# Substitutions in a minibinder against a bacterial heme oxygenase

The target is a bacterial staphylobilin-producing heme oxygenase.

Target sequence: MFIAMNRFKVRHGHEEEFERIWRERDSHLQEVPGFIEFHLLRGPEAEDHTLYASHALWTSREAFEAWTHSEAFRAAHRNAGRNAHVYLEGPRFEGFEVVQRMGPADAGTESA

Starting binder: SEEEKRRLQRIAEEQERILSRIISVEQFVQYVNLAEYLDEERLEEMLKSLSPEAREAMRAYLRAMKRLDELQ

In silico complex, binder last:
Amino acid sequence: MFIAMNRFKVRHGHEEEFERIWRERDSHLQEVPGFIEFHLLRGPEAEDHTLYASHALWTSREAFEAWTHSEAFRAAHRNAGRNAHVYLEGPRFEGFEVVQRMGPADAGTESA
Amino acid sequence: SEEEKRRLQRIAEEQERILSRIISVEQFVQYVNLAEYLDEERLEEMLKSLSPEAREAMRAYLRAMKRLDELQ
Repeated sequence: MFIAMNRFKVRHGHEEEFERIWRERDSHLQEVPGFIEFHLLRGPEAEDHTLYASHALWTSREAFEAWTHSEAFRAAHRNAGRNAHVYLEGPRFEGFEVVQRMGPADAGTESA
Repeated sequence: SEEEKRRLQRIAEEQERILSRIISVEQFVQYVNLAEYLDEERLEEMLKSLSPEAREAMRAYLRAMKRLDELQ
């Protein structure tokens, strides 16, 4: 499994706007082969920004990579520079191979 | 127009194929993300870190994406 993470430095006073932009964004991810789940994370506050992260879990690095070549990816990333005022600086992308995964001992069975 | 949208989509696909041969997927995603969140001046500064070939392909890709966004 593969995790794609972006870290965002959101300028103070823009936190609600940032969260609204992401809440209202049509990412097209729900239809992409190999996409598992997405979380938008609010992290610690620093002197001049609040740290946020996007955390996307994929079945494989290959599935993530195939998505980056897709129209769904292009459609989701067409907002060139529109929200530059919200961010202290550009996001930092990092990709991770999952080498350990743990859940509760009884998490293997889903309840309806 | 739909013809212009299709032309721009083909341009983006072509430049993305070029980029896939000369930069990593991590670099590709990083610069696409930067374009979404940086103004043009800051973006051009960051593009200087790429080879001339990668820089030109990335510009062409991002320009096509911007034009597609404008046609929405």

All structures and outcomes here are computed predictions, untested by experiment.

## Step 1: Glu16→Lys and Phe28→Met

Binder Glu16, in helix 1, hydrogen-bonds to target His69, while Phe28, in helix 2, rests against target Thr68 and Phe73. The double substitution ranks far worse than its parent, the starting design. The binder cannot be placed reliably, so neither the charge reversal nor the lost ring can be singled out.

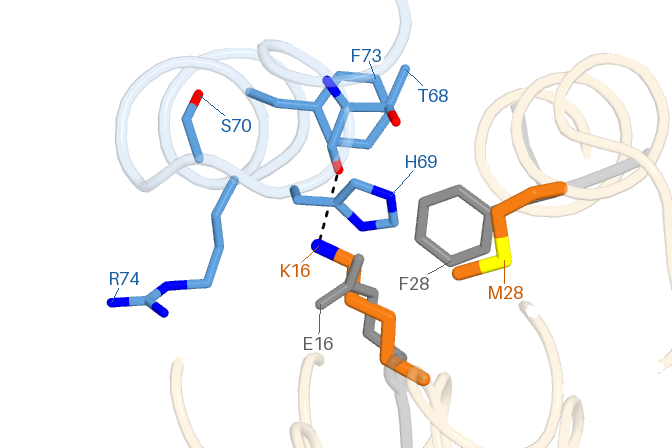
Glu16→Lys and Phe28→Met near target Thr68, His69 and Phe73, with old side chains gray, new ones orange and target residues blue. These views use one predicted model apiece and draw its polar contacts as dashes; the description keeps to bonds found in a majority of the models.

## Step 2: Val25→Asn and Glu36→Asn

In binder helix 2, Val25 touches target Glu65 and Thr68, and Glu36 forms a salt bridge with target Arg25. The modelled interface improves, making this the new parent. Asn25 hydrogen-bonds to Thr68, Asn36 trades the bridge for contact with target His77, and binder Tyr37 reaches target Trp22. Shortening residue 36 may let this end of the helix fit more closely.

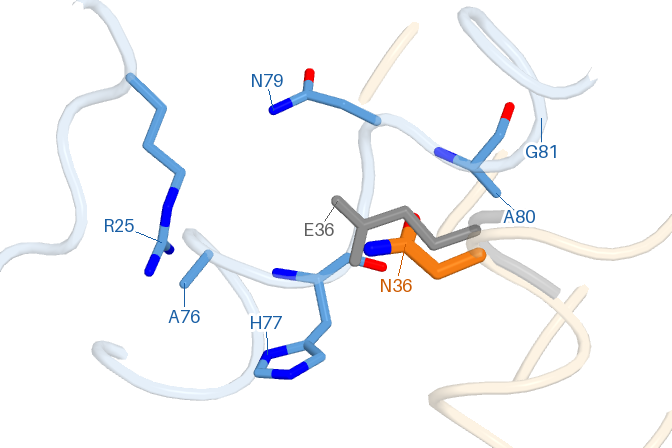
Glu36→Asn beside target Arg25, His77, Asn79 and Gly81.

## Step 3: Glu26→Asp and Arg42→Glu

Binder Glu26, in helix 2, lies against target Phe93; Arg42, in helix 3, grazes target Glu89. The variant scores below the parent. Asp26 gains a salt bridge with target Arg61, but Glu42 makes no lasting contact, and binder Tyr37 leaves target Trp22. Repulsion between Glu42 and Glu89 may contribute.

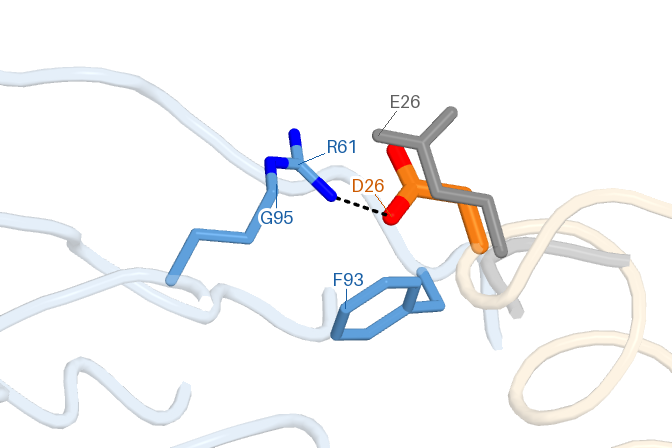
Glu26→Asp with target Arg61 and Phe93.

## Step 4: Gln9→Ile and Leu38→Gly

Gln9, in binder helix 1, hydrogen-bonds to target Glu71, and Leu38, in the loop after helix 2, covers target Glu89 and Gly90. This pair ranks better and is carried forward. Ile9 still touches Glu71, while Gly38 makes little contact. Glycine's flexibility may help its neighbors settle: binder Asn36 now hydrogen-bonds to target Asn79, and binder Asp39 to the Gly90 backbone.

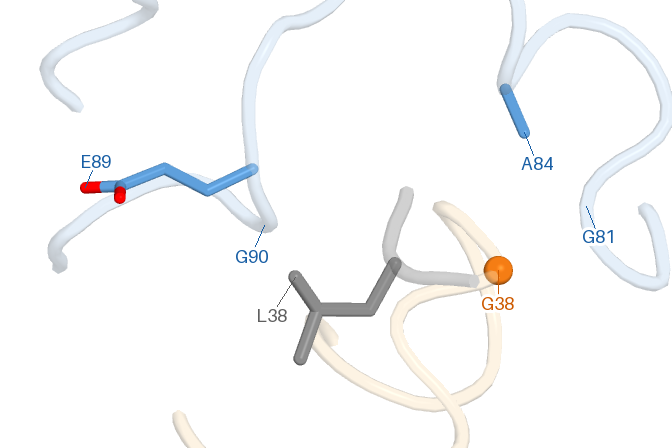
Leu38→Gly near target Gly81, Ala84, Glu89 and Gly90.

## Step 5: Glu13→Gln and Asn36→Glu

Glu13, in binder helix 1, pairs with target Arg74, while Asn36 hydrogen-bonds along the target loop at Arg78, Asn79 and Gly81. The modelled interface deteriorates. Neutral Gln13 cannot form the salt bridge, and the longer Glu36 loses the bonds to Arg78 and Asn79. Either loss could explain the decline.

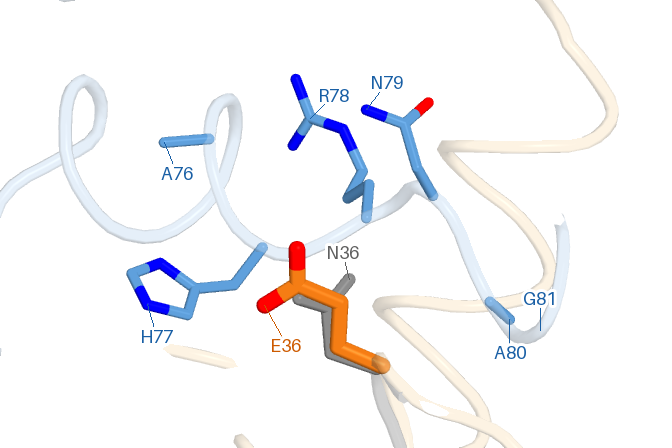
Asn36→Glu beside target His77, Arg78, Asn79 and Gly81.

## Step 6: Arg6→Glu and Ala35→Trp

Arg6, in binder helix 1, has no stable target partner; Ala35, in helix 2, only brushes target Ala80 and Gly81. The ranking is essentially unchanged, and the parent stays. Glu6 is also unengaged, while Trp35 lies against target Arg78 and Ala80. The added contact brings no net benefit in this combination.

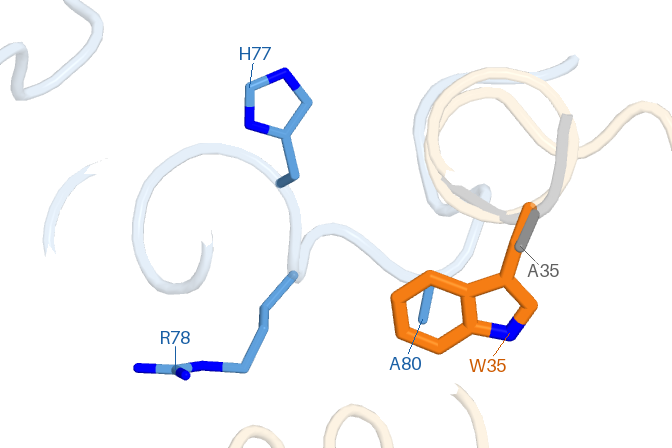
Ala35→Trp with target His77, Arg78 and Ala80.

## Step 7: Glu4→Ile, Lys5→Arg and Ala35→Trp

Glu4 and Lys5, in binder helix 1, make no persistent target contact, and Ala35 again skims the target loop. Together the substitutions score above the parent and are all retained. Trp35 meets target Arg78 and Ala80, and binder Leu34 regains target Gly90, just as in step 6. Since Ile4 and Arg5 remain unengaged, contacts do not explain the different outcomes.

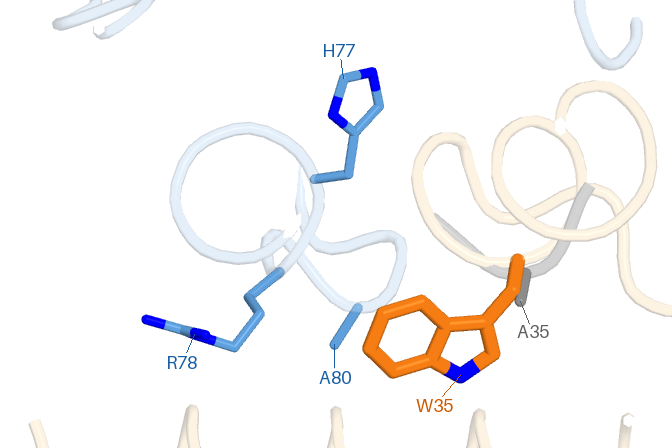
Ala35→Trp against target Arg78 and Ala80.

## Step 8: Trp35→Val and Asp39→Asn

Binder Trp35 covers target Arg78 and Ala80; loop residue Asp39 touches target Glu89 and hydrogen-bonds to the Gly90 backbone. These substitutions are predicted to diminish binding. Val35 makes a backbone hydrogen bond to target Gly81 but loses the ring's packing, and Asn39 scarcely reaches Gly90. Both tryptophan's breadth and aspartate's stronger hydrogen-bond acceptance may be missed.

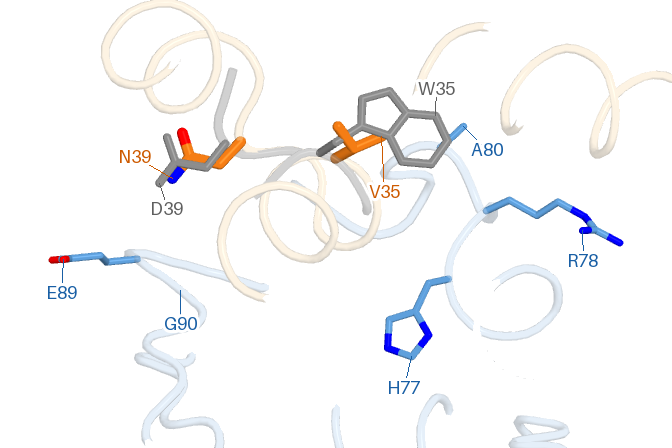
Trp35→Val and Asp39→Asn near target Arg78, Ala80, Glu89 and Gly90.

## Step 9: Glu16→Thr and Leu34→Asn

In this parent, binder Glu16 touches target His69 and forms a salt bridge with target Arg74. Leu34, in helix 2, sits on target Gly90. The variant ranks level with the parent and is not adopted. Thr16 keeps the His69 contact, while Asn34 largely withdraws. This bridge and the leucine's packing both appear dispensable.

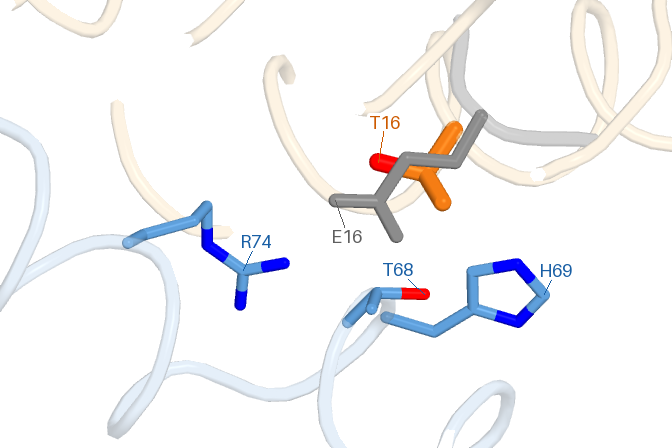
Glu16→Thr with target Thr68, His69 and Arg74.

## Step 10: Ala12→Ser, Glu26→Ala and Leu68→Ile

Binder Ala12 (helix 1) grazes target Arg74, Glu26 touches target Phe93, and Leu68 (helix 4) leans on target Arg78. The modelled interface holds steady, so the parent remains. Each replacement keeps its predecessor's contact, suggesting that position 26 needs neither length nor charge to meet Phe93.

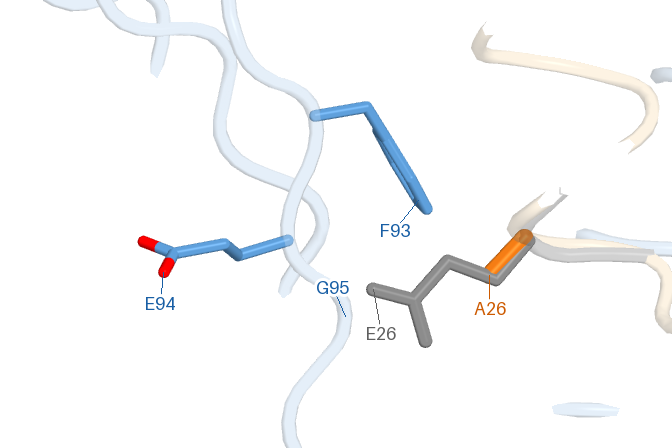
Glu26→Ala beside target Phe93.

## Step 11: Phe28→Trp, Tyr37→Ala and Asp69→Gly

Binder Phe28 touches target Thr68 and His69, and Tyr37 nestles among target Phe8, Trp22, Tyr87 and Pro91. Asp69, in binder helix 4, pairs with target Arg82. The result scores far below the parent. Trp28 retains only His69, Ala37 only Tyr87, and Gly69 loses the salt bridge. Emptying the aromatic pocket is a plausible major cost, though all three substitutions remove contacts.

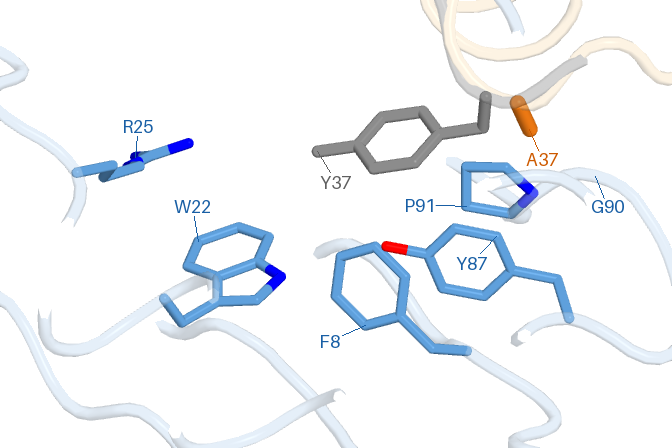
Tyr37→Ala among target Phe8, Trp22, Tyr87 and Pro91.

## Step 12: Asn36→Gln and Tyr37→Arg

Binder Asn36 hydrogen-bonds to target Asn79, next to the pocket occupied by Tyr37. Changing both is predicted to diminish binding sharply. Gln36 bonds to the backbone of target Ala76 instead, and Arg37 keeps target Tyr87 and Pro91 but misses Phe8 and Trp22. A flexible, charged side chain probably substitutes poorly for a ring in this hydrophobic site.

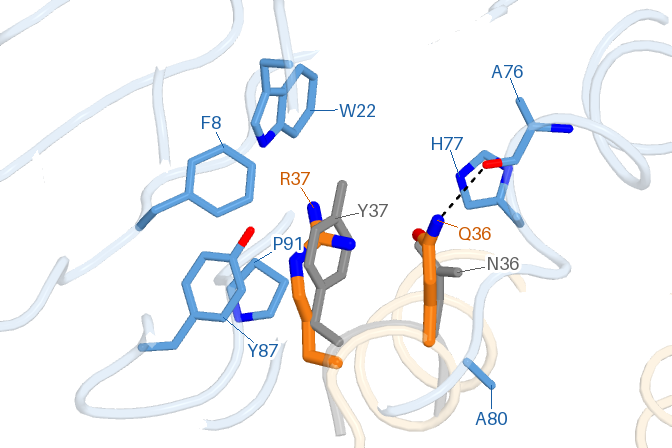
Asn36→Gln and Tyr37→Arg with target Phe8, Trp22, Ala76, Tyr87 and Pro91.

## Step 13: Asn25→Val and Arg42→Lys

Binder Asn25 hydrogen-bonds to target Thr68, while Arg42 pairs with target Glu89 but lies near the like-charged target Arg92. The ranking hardly moves, and the parent is kept. Val25 packs against target Phe64 and Glu65, and Lys42 disengages, perhaps shedding attraction and repulsion together. Valine's acceptability hints that Asn36 mattered more in step 2.

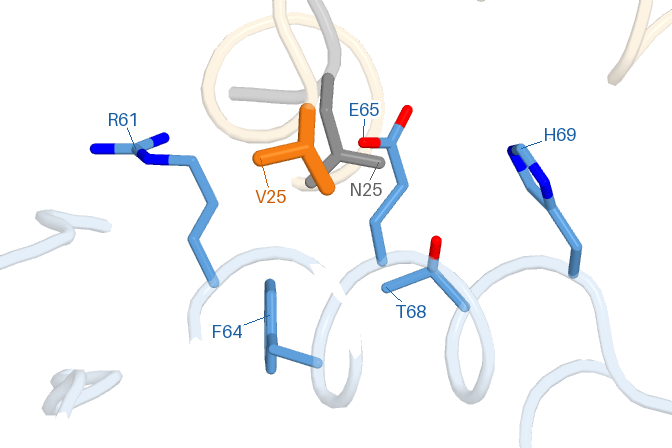
Asn25→Val near target Phe64, Glu65 and Thr68.

## Step 14: Glu16→Lys, Asn36→Pro and Arg42→His

Binder Glu16 and Arg42 bridge to target Arg74 and Glu89 respectively, and Asn36 grips the target loop around Asn79. The modelled interface deteriorates severely. Lys16 hydrogen-bonds to target His69, His42 loses contact, and Pro36 touches target Ala80 and Gly81 without hydrogen bonds. Proline lacks a backbone NH and may distort helix 2, while lysine may be repelled by Arg74.

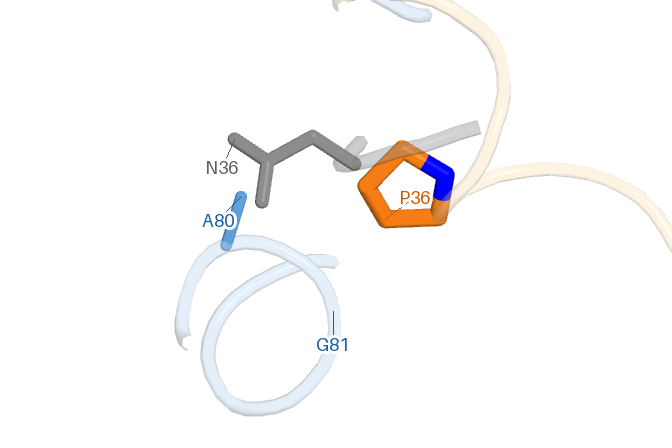
Asn36→Pro near target Ala80 and Gly81, with the old binder laid onto the new pose.

## Step 15: Glu16→Tyr and Asp69→Tyr

Binder Glu16 and Asp69 pair with target Arg74 and Arg82 respectively. The double substitution ranks far worse. Tyr16 hydrogen-bonds to target His69, and Tyr69 touches target Arg78 and Ala80, but both salt bridges disappear. Since threonine is tolerated at position 16, the likelier costs are the rings' bulk or the lost Arg82 pairing.

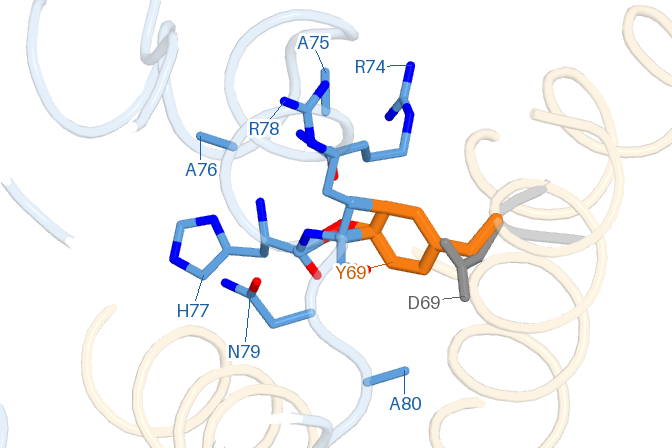
Asp69→Tyr beside target Arg78, Asn79 and Ala80.

## Step 16: Glu16→Leu and Gln72→Lys

Binder Glu16 contacts target His69 and Arg74, and the terminal Gln72 brushes target Arg78. This variant scores below the parent. Leu16 keeps only His69, and Lys72 brings positive charge close to target Arg82. That repulsion, or a hydrophobic residue in a polar site, may be responsible.

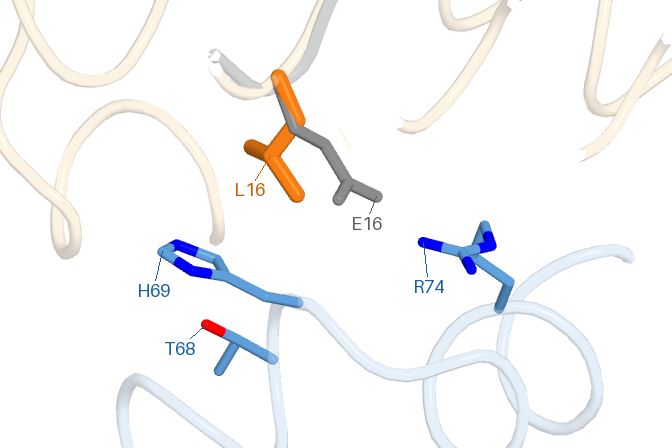
Glu16→Leu with target Thr68, His69 and Arg74.

## What the target wants from a binder

The best design comes from step 7. It ranks far better than the start, has a confidently predicted interface, and carries Glu4→Ile, Lys5→Arg, Gln9→Ile, Val25→Asn, Ala35→Trp, Glu36→Asn and Leu38→Gly.

Final binder: SEEIRRRLIRIAEEQERILSRIISNEQFVQYVNLWNYGDEERLEEMLKSLSPEAREAMRAYLRAMKRLDELQ

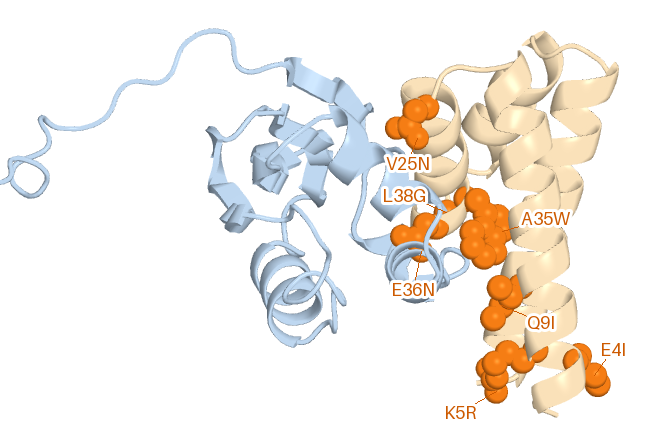
The final complex, with the target pale blue, the binder pale orange and side chains that differ from the start as orange spheres.

Because substitutions are always tested in groups, individual preferences are inferences. The predictions favor an interface centered on binder helix 2: an aromatic ring at 37 for the target's Phe8–Trp22–Tyr87–Pro91 pocket, a short amide at 36 for the target's Asn79 loop and, less certainly, a broad ring at 35. Binder Val29, Gln30, Val32 and Asn33 add packing and hydrogen bonds but are never varied.

Around this core, the predictions favor phenylalanine at binder position 28, glycine at 38 followed by aspartate, and acids at 13 and 69 facing target Arg74 and Arg82. Position 16 accepts glutamate or threonine, and positions 25, 26 and 34 allow some latitude. The predictions disfavor losing the ring at 37, longer side chains or proline at 36, bulky or positive residues at 16, and like charges facing target Arg82 or Glu89.